The starting design is a 70-residue minibinder, built around two helices, and it has no well-defined seat on its target, an archaeal exosome protein. Every structure and outcome here comes from a model's prediction, not from an experiment.

The target: MDSKPKGEHMPFANLTWRVTASGLEDELLIADALSWLCGEPESIELERTKSYHGSKVHMITSKITRRGAIRKAISNFGPNLLKTLLMQLDSRLHDDNALYFRLDLDSLIRGKLILSEPGGKATVKARLKFKAFPGQDTQQVVKDSLQSLLERAQTPALPDYEEE

The starting design: MKLNYAEYSEASLLRVVAMRLERYAAYFRANNGGDNLSPEAEAELARRLEALAEKNARFLERVREKKRRQ

Here is the predicted structure of the unmutated complex.
Amino acid sequence: MDSKPKGEHMPFANLTWRVTASGLEDELLIADALSWLCGEPESIELERTKSYHGSKVHMITSKITRRGAIRKAISNFGPNLLKTLLMQLDSRLHDDNALYFRLDLDSLIRGKLILSEPGGKATVKARLKFKAFPGQDTQQVVKDSLQSLLERAQTPALPDYEEE
Amino acid sequence: MKLNYAEYSEASLLRVVAMRLERYAAYFRANNGGDNLSPEAEAELARRLEALAEKNARFLERVREKKRRQ
């Protein structure tokens, strides 16, 4: 009996994005960019608070939990980002079964998905949580899933538009 | 909480439109190793961009009306 194609049973539990905005002008711009990145505009949440010193803190987040939506968002990362995450999987996949990375905020606003380097630049924090697979090598399952998505990203396709 | 678009300045809204155009262009260029826009896809994109501009214009008009009544 033929095994199922790679990637058909995605190991993803959720994908979370977090960004801090400096004020109202950044808030809308960031929320719009994050809506595009996550693919589910209704998942965007806003929290406005004050820091210990009274400075305004604007936190914009998204959490998507539907596996098809997560797969679609990751598929839109493009081959360069997917290749880099695969190469760095050992250092980014932690004991909590989550893959962590950061994207450069300025680049995202302009439609480029660039991993953030260490430094003081504003970032978009990503957490990709995977399901626990007893009796399986979690790192290998994650690697195979991302490799499958990379292979699809290298195949020409028309962009997918969401009207929400 | 959810965003309330009425809170944002006209400049913020226009910047969102400008950045959406940049993102679309960047997205298409990033996929150009395998993706090409057909004339039909280009026409649909143009219609969508015009609709977004009109939606933003109507939204900005409502924001200006609300501020005048304050």
């Amino acid at each position: 009996m033929d095994s199922k194609p790679k990637g058909e049973h995605m190991p993803f539990a959720n994908l979370t994005w977090r960004v801090t905005a400096s004020g109202l002008e950044d808030e809308l711009l960031i929320a719009d960019a994050l809506s595009w990145l996550c693919g589910e505009p209704e998942s965007i949440e806003l929290e406005r608070t004050k820091s210990y010193h009274g400075s305004k803190v604007h936190m914009i987040t998204s959490k998507i939990t539907r596996r098809g939506a997560i797969r679609k968002a990751i598929s839109n990362f493009g081959p360069n980002l997917l290749k880099t995450l695969l190469m760095q999987l050992d250092s980014r996949l932690h004991d909590d079964n989550a893959l962590y990375f950061r994207l450069d905020l300025d680049s995202l606003i302009r439609g480029k998905l660039i991993l953030s380097e260490p430094g003081g630049k504003a970032t978009v924090k990503a957490r990709l949580k995977f399901k626990a697979f007893p009796g399986q090598d979690t790192q290998q399952v994650v690697k195979d899933s991302l490799q499958s998505l990379l292979e699809r990203a290298q195949t020409p396709a028309l962009p997918d538009y969401e009207e929400e | 909480m959810k965003l309330n678009y009425a809170e944002y300045s006209e400049a913020s809204l226009l910047r969102v439109v400008a950045m959406r155009l940049e993102r679309y262009a960047a997205y298409f260029r990033a996929n150009n190793g395998g993706d090409n826009l057909s004339p039909e896809a280009e026409a649909e994109l143009a219609r969508r961009l015009e609709a977004l501009a009109e939606k933003n214009a109507r939204f900005l008009e409502r924001v200006r009306e609300k501020k005048r009544r304050q």

Each round mutates the binder and compares it with the baseline, the best design so far.

## Round 1

V16I/F28I, both in the first helix, leaves the ranking essentially unchanged. I16 rests on the target's L28 and D32, while I28 finds no consistent partner. The start remains our baseline.

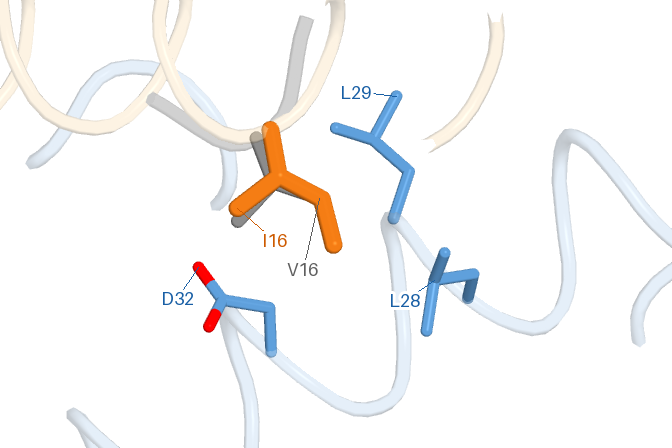
V16I near target L28, L29 and D32, with the old side chain gray, the new one orange and target residues blue. These views use one predicted model apiece and draw its polar contacts as dashes; only those that persist from model to model count as bonds in the text.

## Round 2

Y8V/A26E is predicted to bind worse. It removes an aromatic ring from the opening loop and adds a charge to the first helix, but with no reliable pose, contacts cannot tell us which matters.

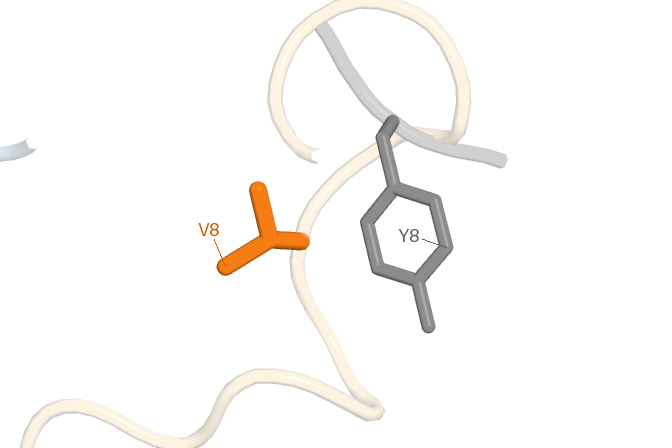
Y8V, with the old binder laid onto the new pose and no target residue close enough to draw.

## Round 3

With Y8F/D35N, the design ranks about level. These conservative loop mutations remove a hydroxyl and a negative charge, and the binder's placement stays uncertain.

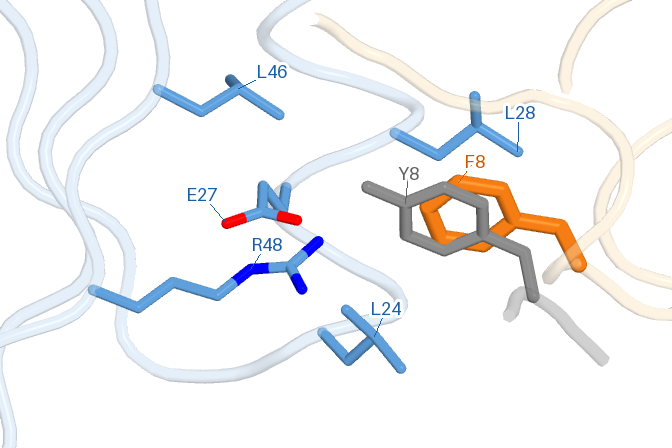
Y8F near target L24, E27, L28, L46 and R48.

## Round 4

K2H/Y27D/G34F is computed to be roughly neutral. H2, in the opening loop, grazes target E42 and I44 through L46. D27, in the first helix, brushes target W36, and the loop residue F34 makes no lasting contact. We keep the start.

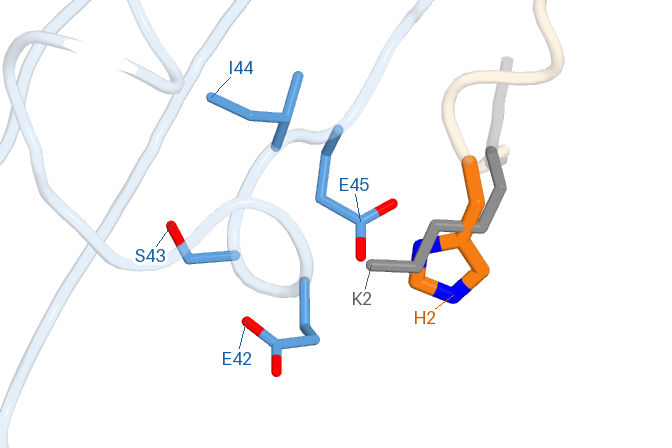
K2H near target E42, S43, I44 and E45.

## Round 5

R20E/E22R ranks lower. Swapping these charges in the first helix preserves the net charge, so their location may matter, though there is no dependable pose to show how.

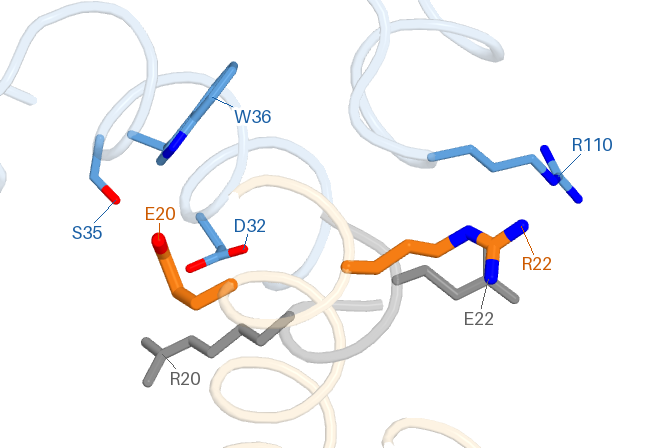
R20E/E22R near target D32, S35, W36 and R110.

## Round 6

Y8W/R20T is expected to be a weaker binder. The loop gains a larger ring and the helix loses its arginine again. The binder still does not settle, leaving the cause open.

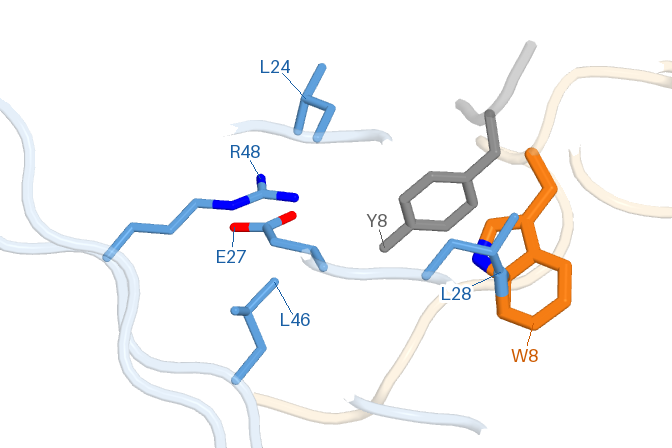
Y8W near target L24, E27, L28, L46 and R48.

## Round 7

E7R/D35A/E42K is predicted to bind far better, and it becomes the baseline. The binder now has a defined pose, yet none of the new residues, two in loops and one in the second helix, touches the target consistently. Each mutation removes a negative charge, and two add a positive one. Plausibly that eases the approach to an acidic surface, but we cannot credit any one of them.

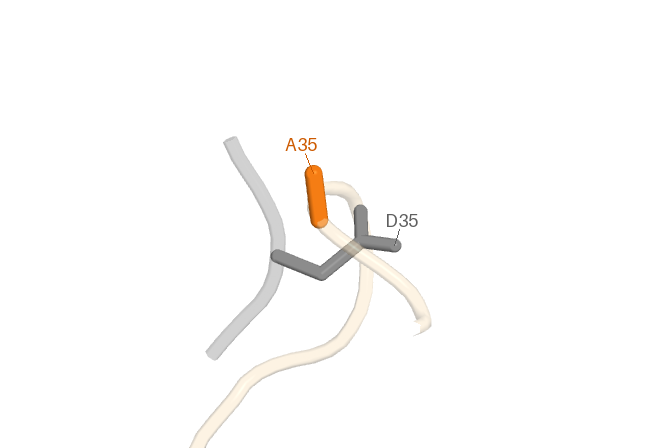
D35A, with the old binder laid onto the new pose and no target residue near enough to show.

## Round 8

L3I/R7E/A30D is computed to be unfavorable. In the opening loop, I3 sits against target A31 and L46, as leucine did. Positions 7 and 30, previously free, form salt bridges with target R48 and K112, but E7 also lies near the like-charged target E27. Binder Y8 gains packing on that E27, while Y5 lets go of target D32 and R23 of target A33. New salt bridges evidently do not guarantee a gain.

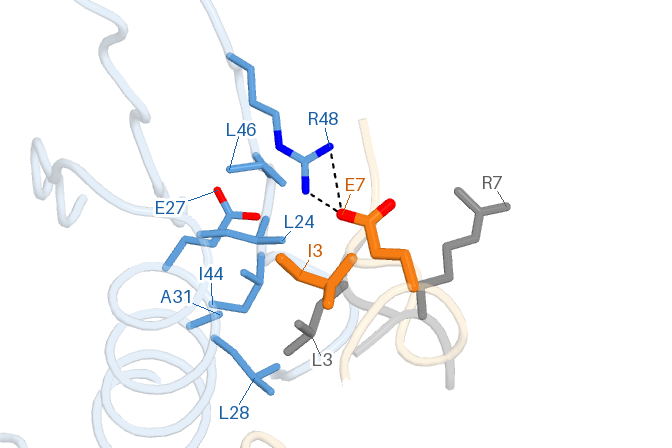
L3I/R7E near target L24, E27, L28, A31, I44, L46 and R48.

## Round 9

By the score, L3I/R62E is inferior. I3 adds target I44 to its contacts with A31 and L46, and position 62, in the second helix, stays out of the interface. Binder Y5 again loses target D32, R15 loses its salt bridge to target E25, and R7 approaches the target's positive R48. These indirect changes may explain the drop.

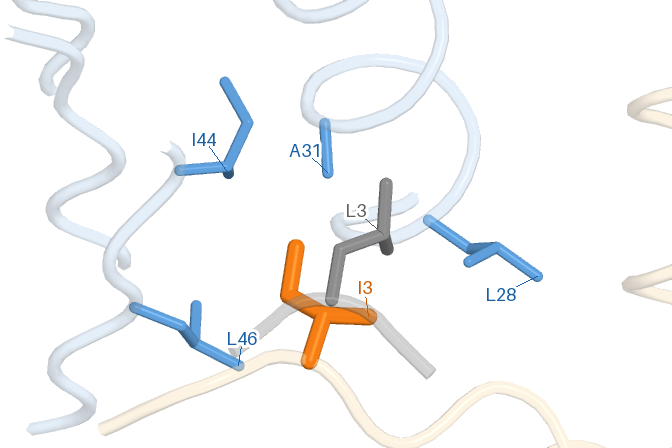
L3I near target L28, A31, I44 and L46.

## Round 10

L3I/V16A/R20W ranks far lower, and the pose becomes uncertain. In the baseline's first helix, V16 lies against target L28, L29 and D32, and R20 forms a salt bridge with that aspartate. Alanine fills less space and tryptophan has no charge, so both are suspects.

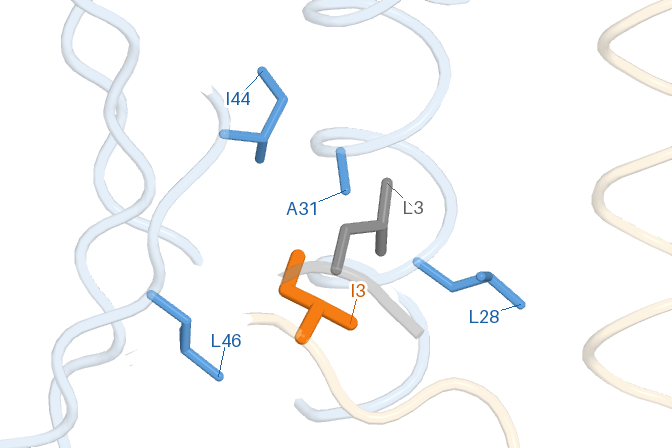
L3I beside target L28, A31, I44 and L46.

## Round 11

M19G/R20N is expected to be a much weaker binder, again without a clear placement. M19 had covered the target's hydrophobic L29 and I109. Glycine offers them no side chain and tends to destabilize helices, while asparagine cannot replace R20's salt bridge to target D32.

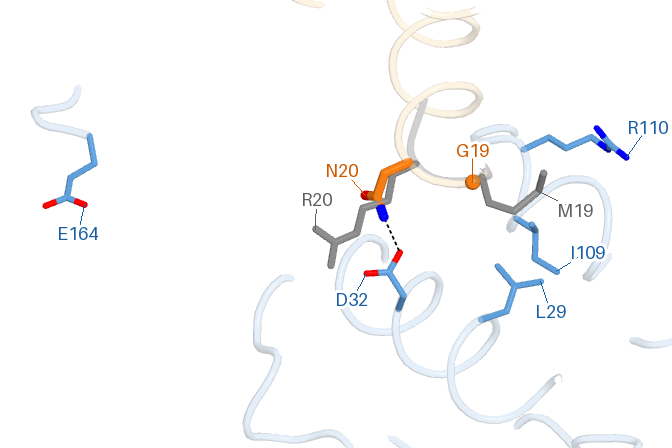
M19G/R20N near target L29, D32, I109, R110 and E164.

## Round 12

For L13E/Y27P, predicted binding is far worse and the defined pose disappears. L13 only skimmed target L28 and Y27 had no steady partner, so lost contacts explain little. Proline may disrupt the first helix, or glutamate may be unwelcome near an acidic target.

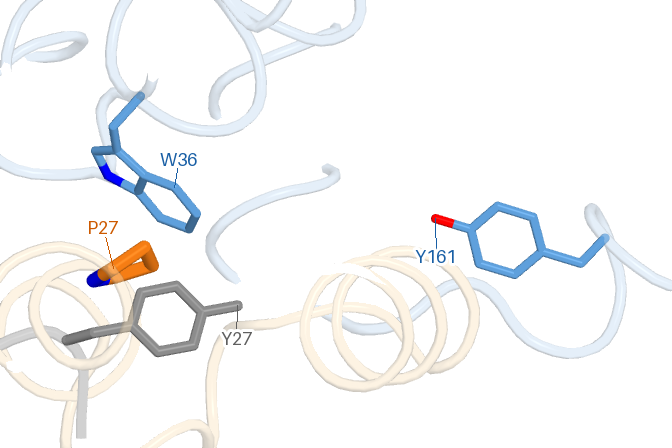
Y27P near target W36 and Y161.

## Round 13

V16W/R20L is computed to be strongly unfavorable, and the binder loses its seat. Tryptophan may be too bulky for valine's place against target L28, L29 and D32, and leucine cannot form the salt bridge. Every replacement of R20 has accompanied a decline, though always alongside other mutations.

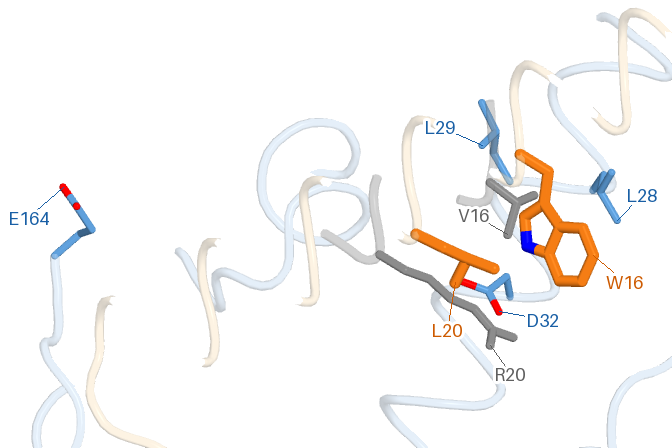
V16W/R20L near target L28, L29, D32 and E164.

## Round 14

K2L/L13F ranks below the baseline. K2 had a hydrogen bond to the backbone of target E42, plus packing and a salt bridge with E45. L2 merely grazes target L28 and I44, and F13 loses leucine's light touch on L28. The pose shifts: binder Y27 and R48 reach target L158, but M1 leaves the target strand at L46. That exchange appears to be a poor one.

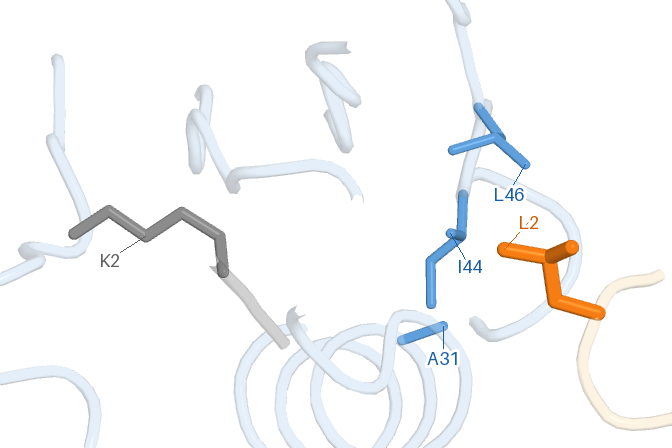
K2L near target A31, I44 and L46, with the old binder laid onto the new pose.

## Round 15

R15S/M19W/A26V, all in the first helix, is predicted to bind worse. R15 had salt bridges to target E25 and D26 and lay against L29, whereas serine scarcely reaches E25 and L29. W19 keeps methionine's contacts with target L29 and I109 and adds R110, and V26 firms up a faint contact with target K112. The extra packing seemingly cannot repay the lost charge pairing.

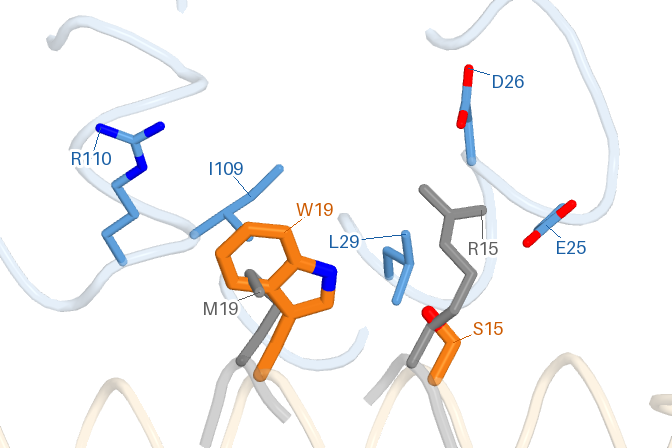
M19W/R15S near target E25, D26, L29, I109 and R110.

## Round 16

Y8F/S12V/E22Y is far inferior by the score. Without its hydroxyl, F8 loses hydrogen bonds to target E27 and R48, and it keeps packing on L28 but not L24. In the first helix, V12 presses on target D26 and L28, where serine made only slight contacts. Y22 trades a salt bridge to target R110 for packing and a hydrogen bond. Lost polar contacts may be responsible, although Y8F was part of a neutral round before the binder had settled.

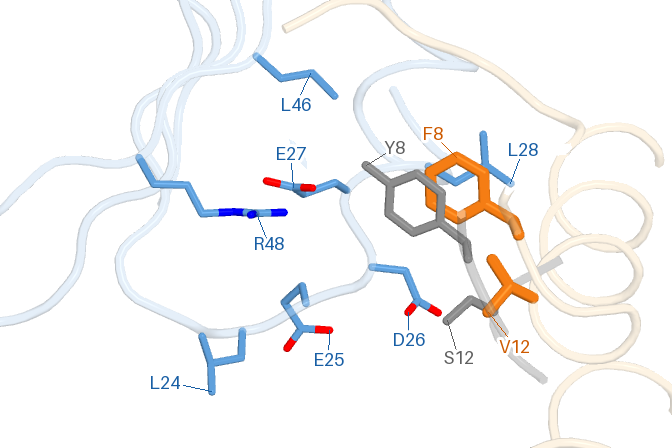
Y8F/S12V near target L24, E25, D26, E27, L28, L46 and R48.

## Round 17

L3I/F28E is expected to be a much stronger binder, and we carry both mutations forward. I3 keeps target A31 and exchanges L46 for I44. E28, in the first helix, lightly touches target A157 and L158, where phenylalanine had no stable contact.

The pose also shifts. Binder Y27 now lies on target W36 and hydrogen-bonds to the backbone of N76, and binder R48 meets target L158. Meanwhile, Y5 loses packing on target D32, Y8 leaves target L24, and E22 gives up its salt bridge to target R110. The new seating probably supplies the gain. L3I also appeared in three lower-ranked designs, which points toward F28E or the combination, but neither mutation was tested alone.

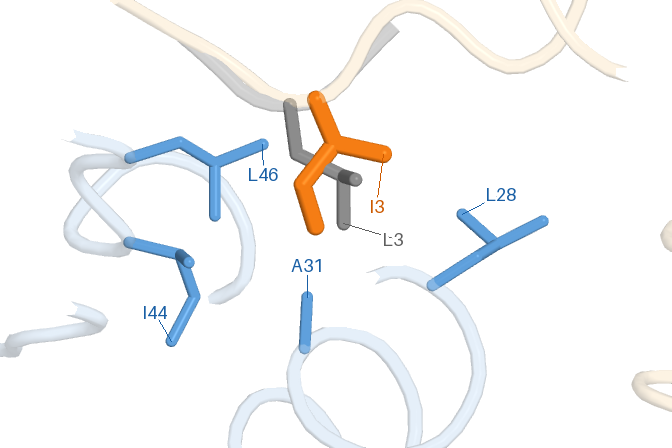
L3I among target L28, A31, I44 and L46.

## Round 18

M1L/E28W is predicted to bind about as well, so the baseline stands. L1 retains methionine's packing and backbone pairing with target L46 but loses a hydrogen bond to E45. W28 turns a light touch on target L158 into packing, and binder Y27 and N31 gain contacts with that same target loop. Position 28 apparently does not require a negative charge.

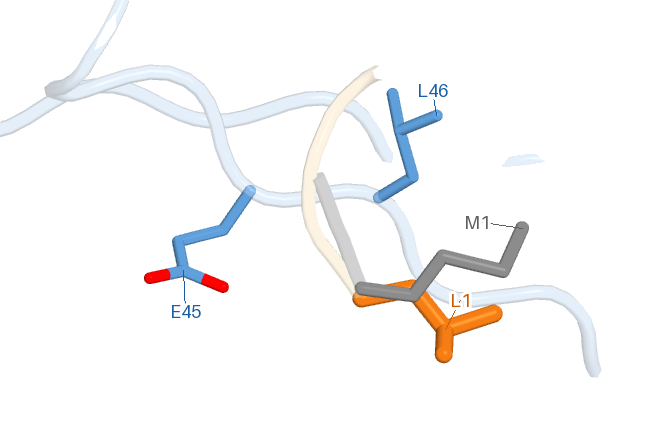
M1L near target E45 and L46.

## Round 19

N32F/R47V ranks much lower, with no trustworthy pose. N32, in the loop between the helices, had nestled against target A157 and L158 and hydrogen-bonded to their backbone, which a phenylalanine side chain cannot do. R47, in the second helix, had no regular partner, but valine could weaken that helix and removes a positive charge.

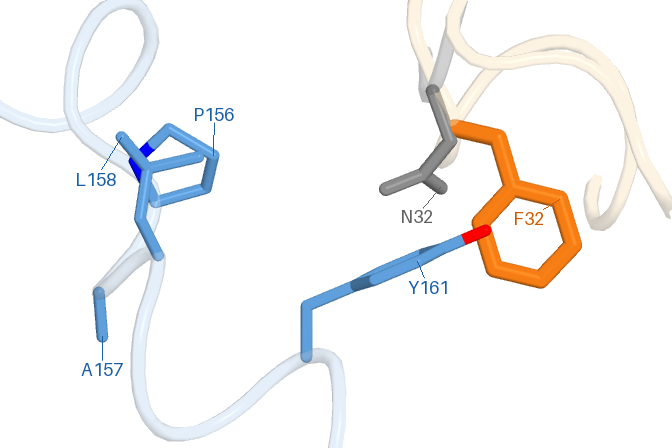
N32F near target P156, A157, L158 and Y161.

## The best design

The best design comes from round 17 and carries L3I/E7R/F28E/D35A/E42K. It ranks far above the start, with a confidently predicted interface.

Its sequence: MKINYARYSEASLLRVVAMRLERYAAYERANNGGANLSPEAKAELARRLEALAEKNARFLERVREKKRRQ

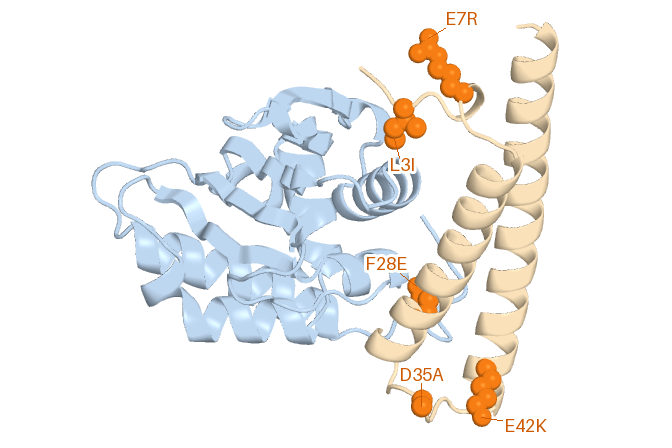
The whole final complex, with the target pale blue, the binder pale orange and side chains that differ from the start as orange spheres.

So what does this target want? The predictions favor a first helix that surrounds hydrophobic packing with positive charge. Binder V16 and M19 cover target L28, L29 and I109, while R15 pairs with target D26, and R20 and R23 with D32.

In the opening loop, they favor backbone pairing from M1 to target L46, a positive K2 for target E45, and an aliphatic residue at 3 against target A31. The tyrosines at 5 and 8 rest on target L28 and hydrogen-bond to D32 and E27. Farther along, aromatic Y27 meets target W36, polar N32 holds the backbone of target A157 and L158, and binder A41, E44 and R48 gather around L158.

Since mutations always came in groups, the cautions are inferences. The predictions argue against removing the positive charges at 2, 15 and 20, greatly resizing V16, putting glycine or proline in the first helix, or trading the hydrogen bonds of Y8 and N32 for hydrophobic packing. They generally favor fewer acidic residues on the binder, even outside the interface, with E28 as an exception.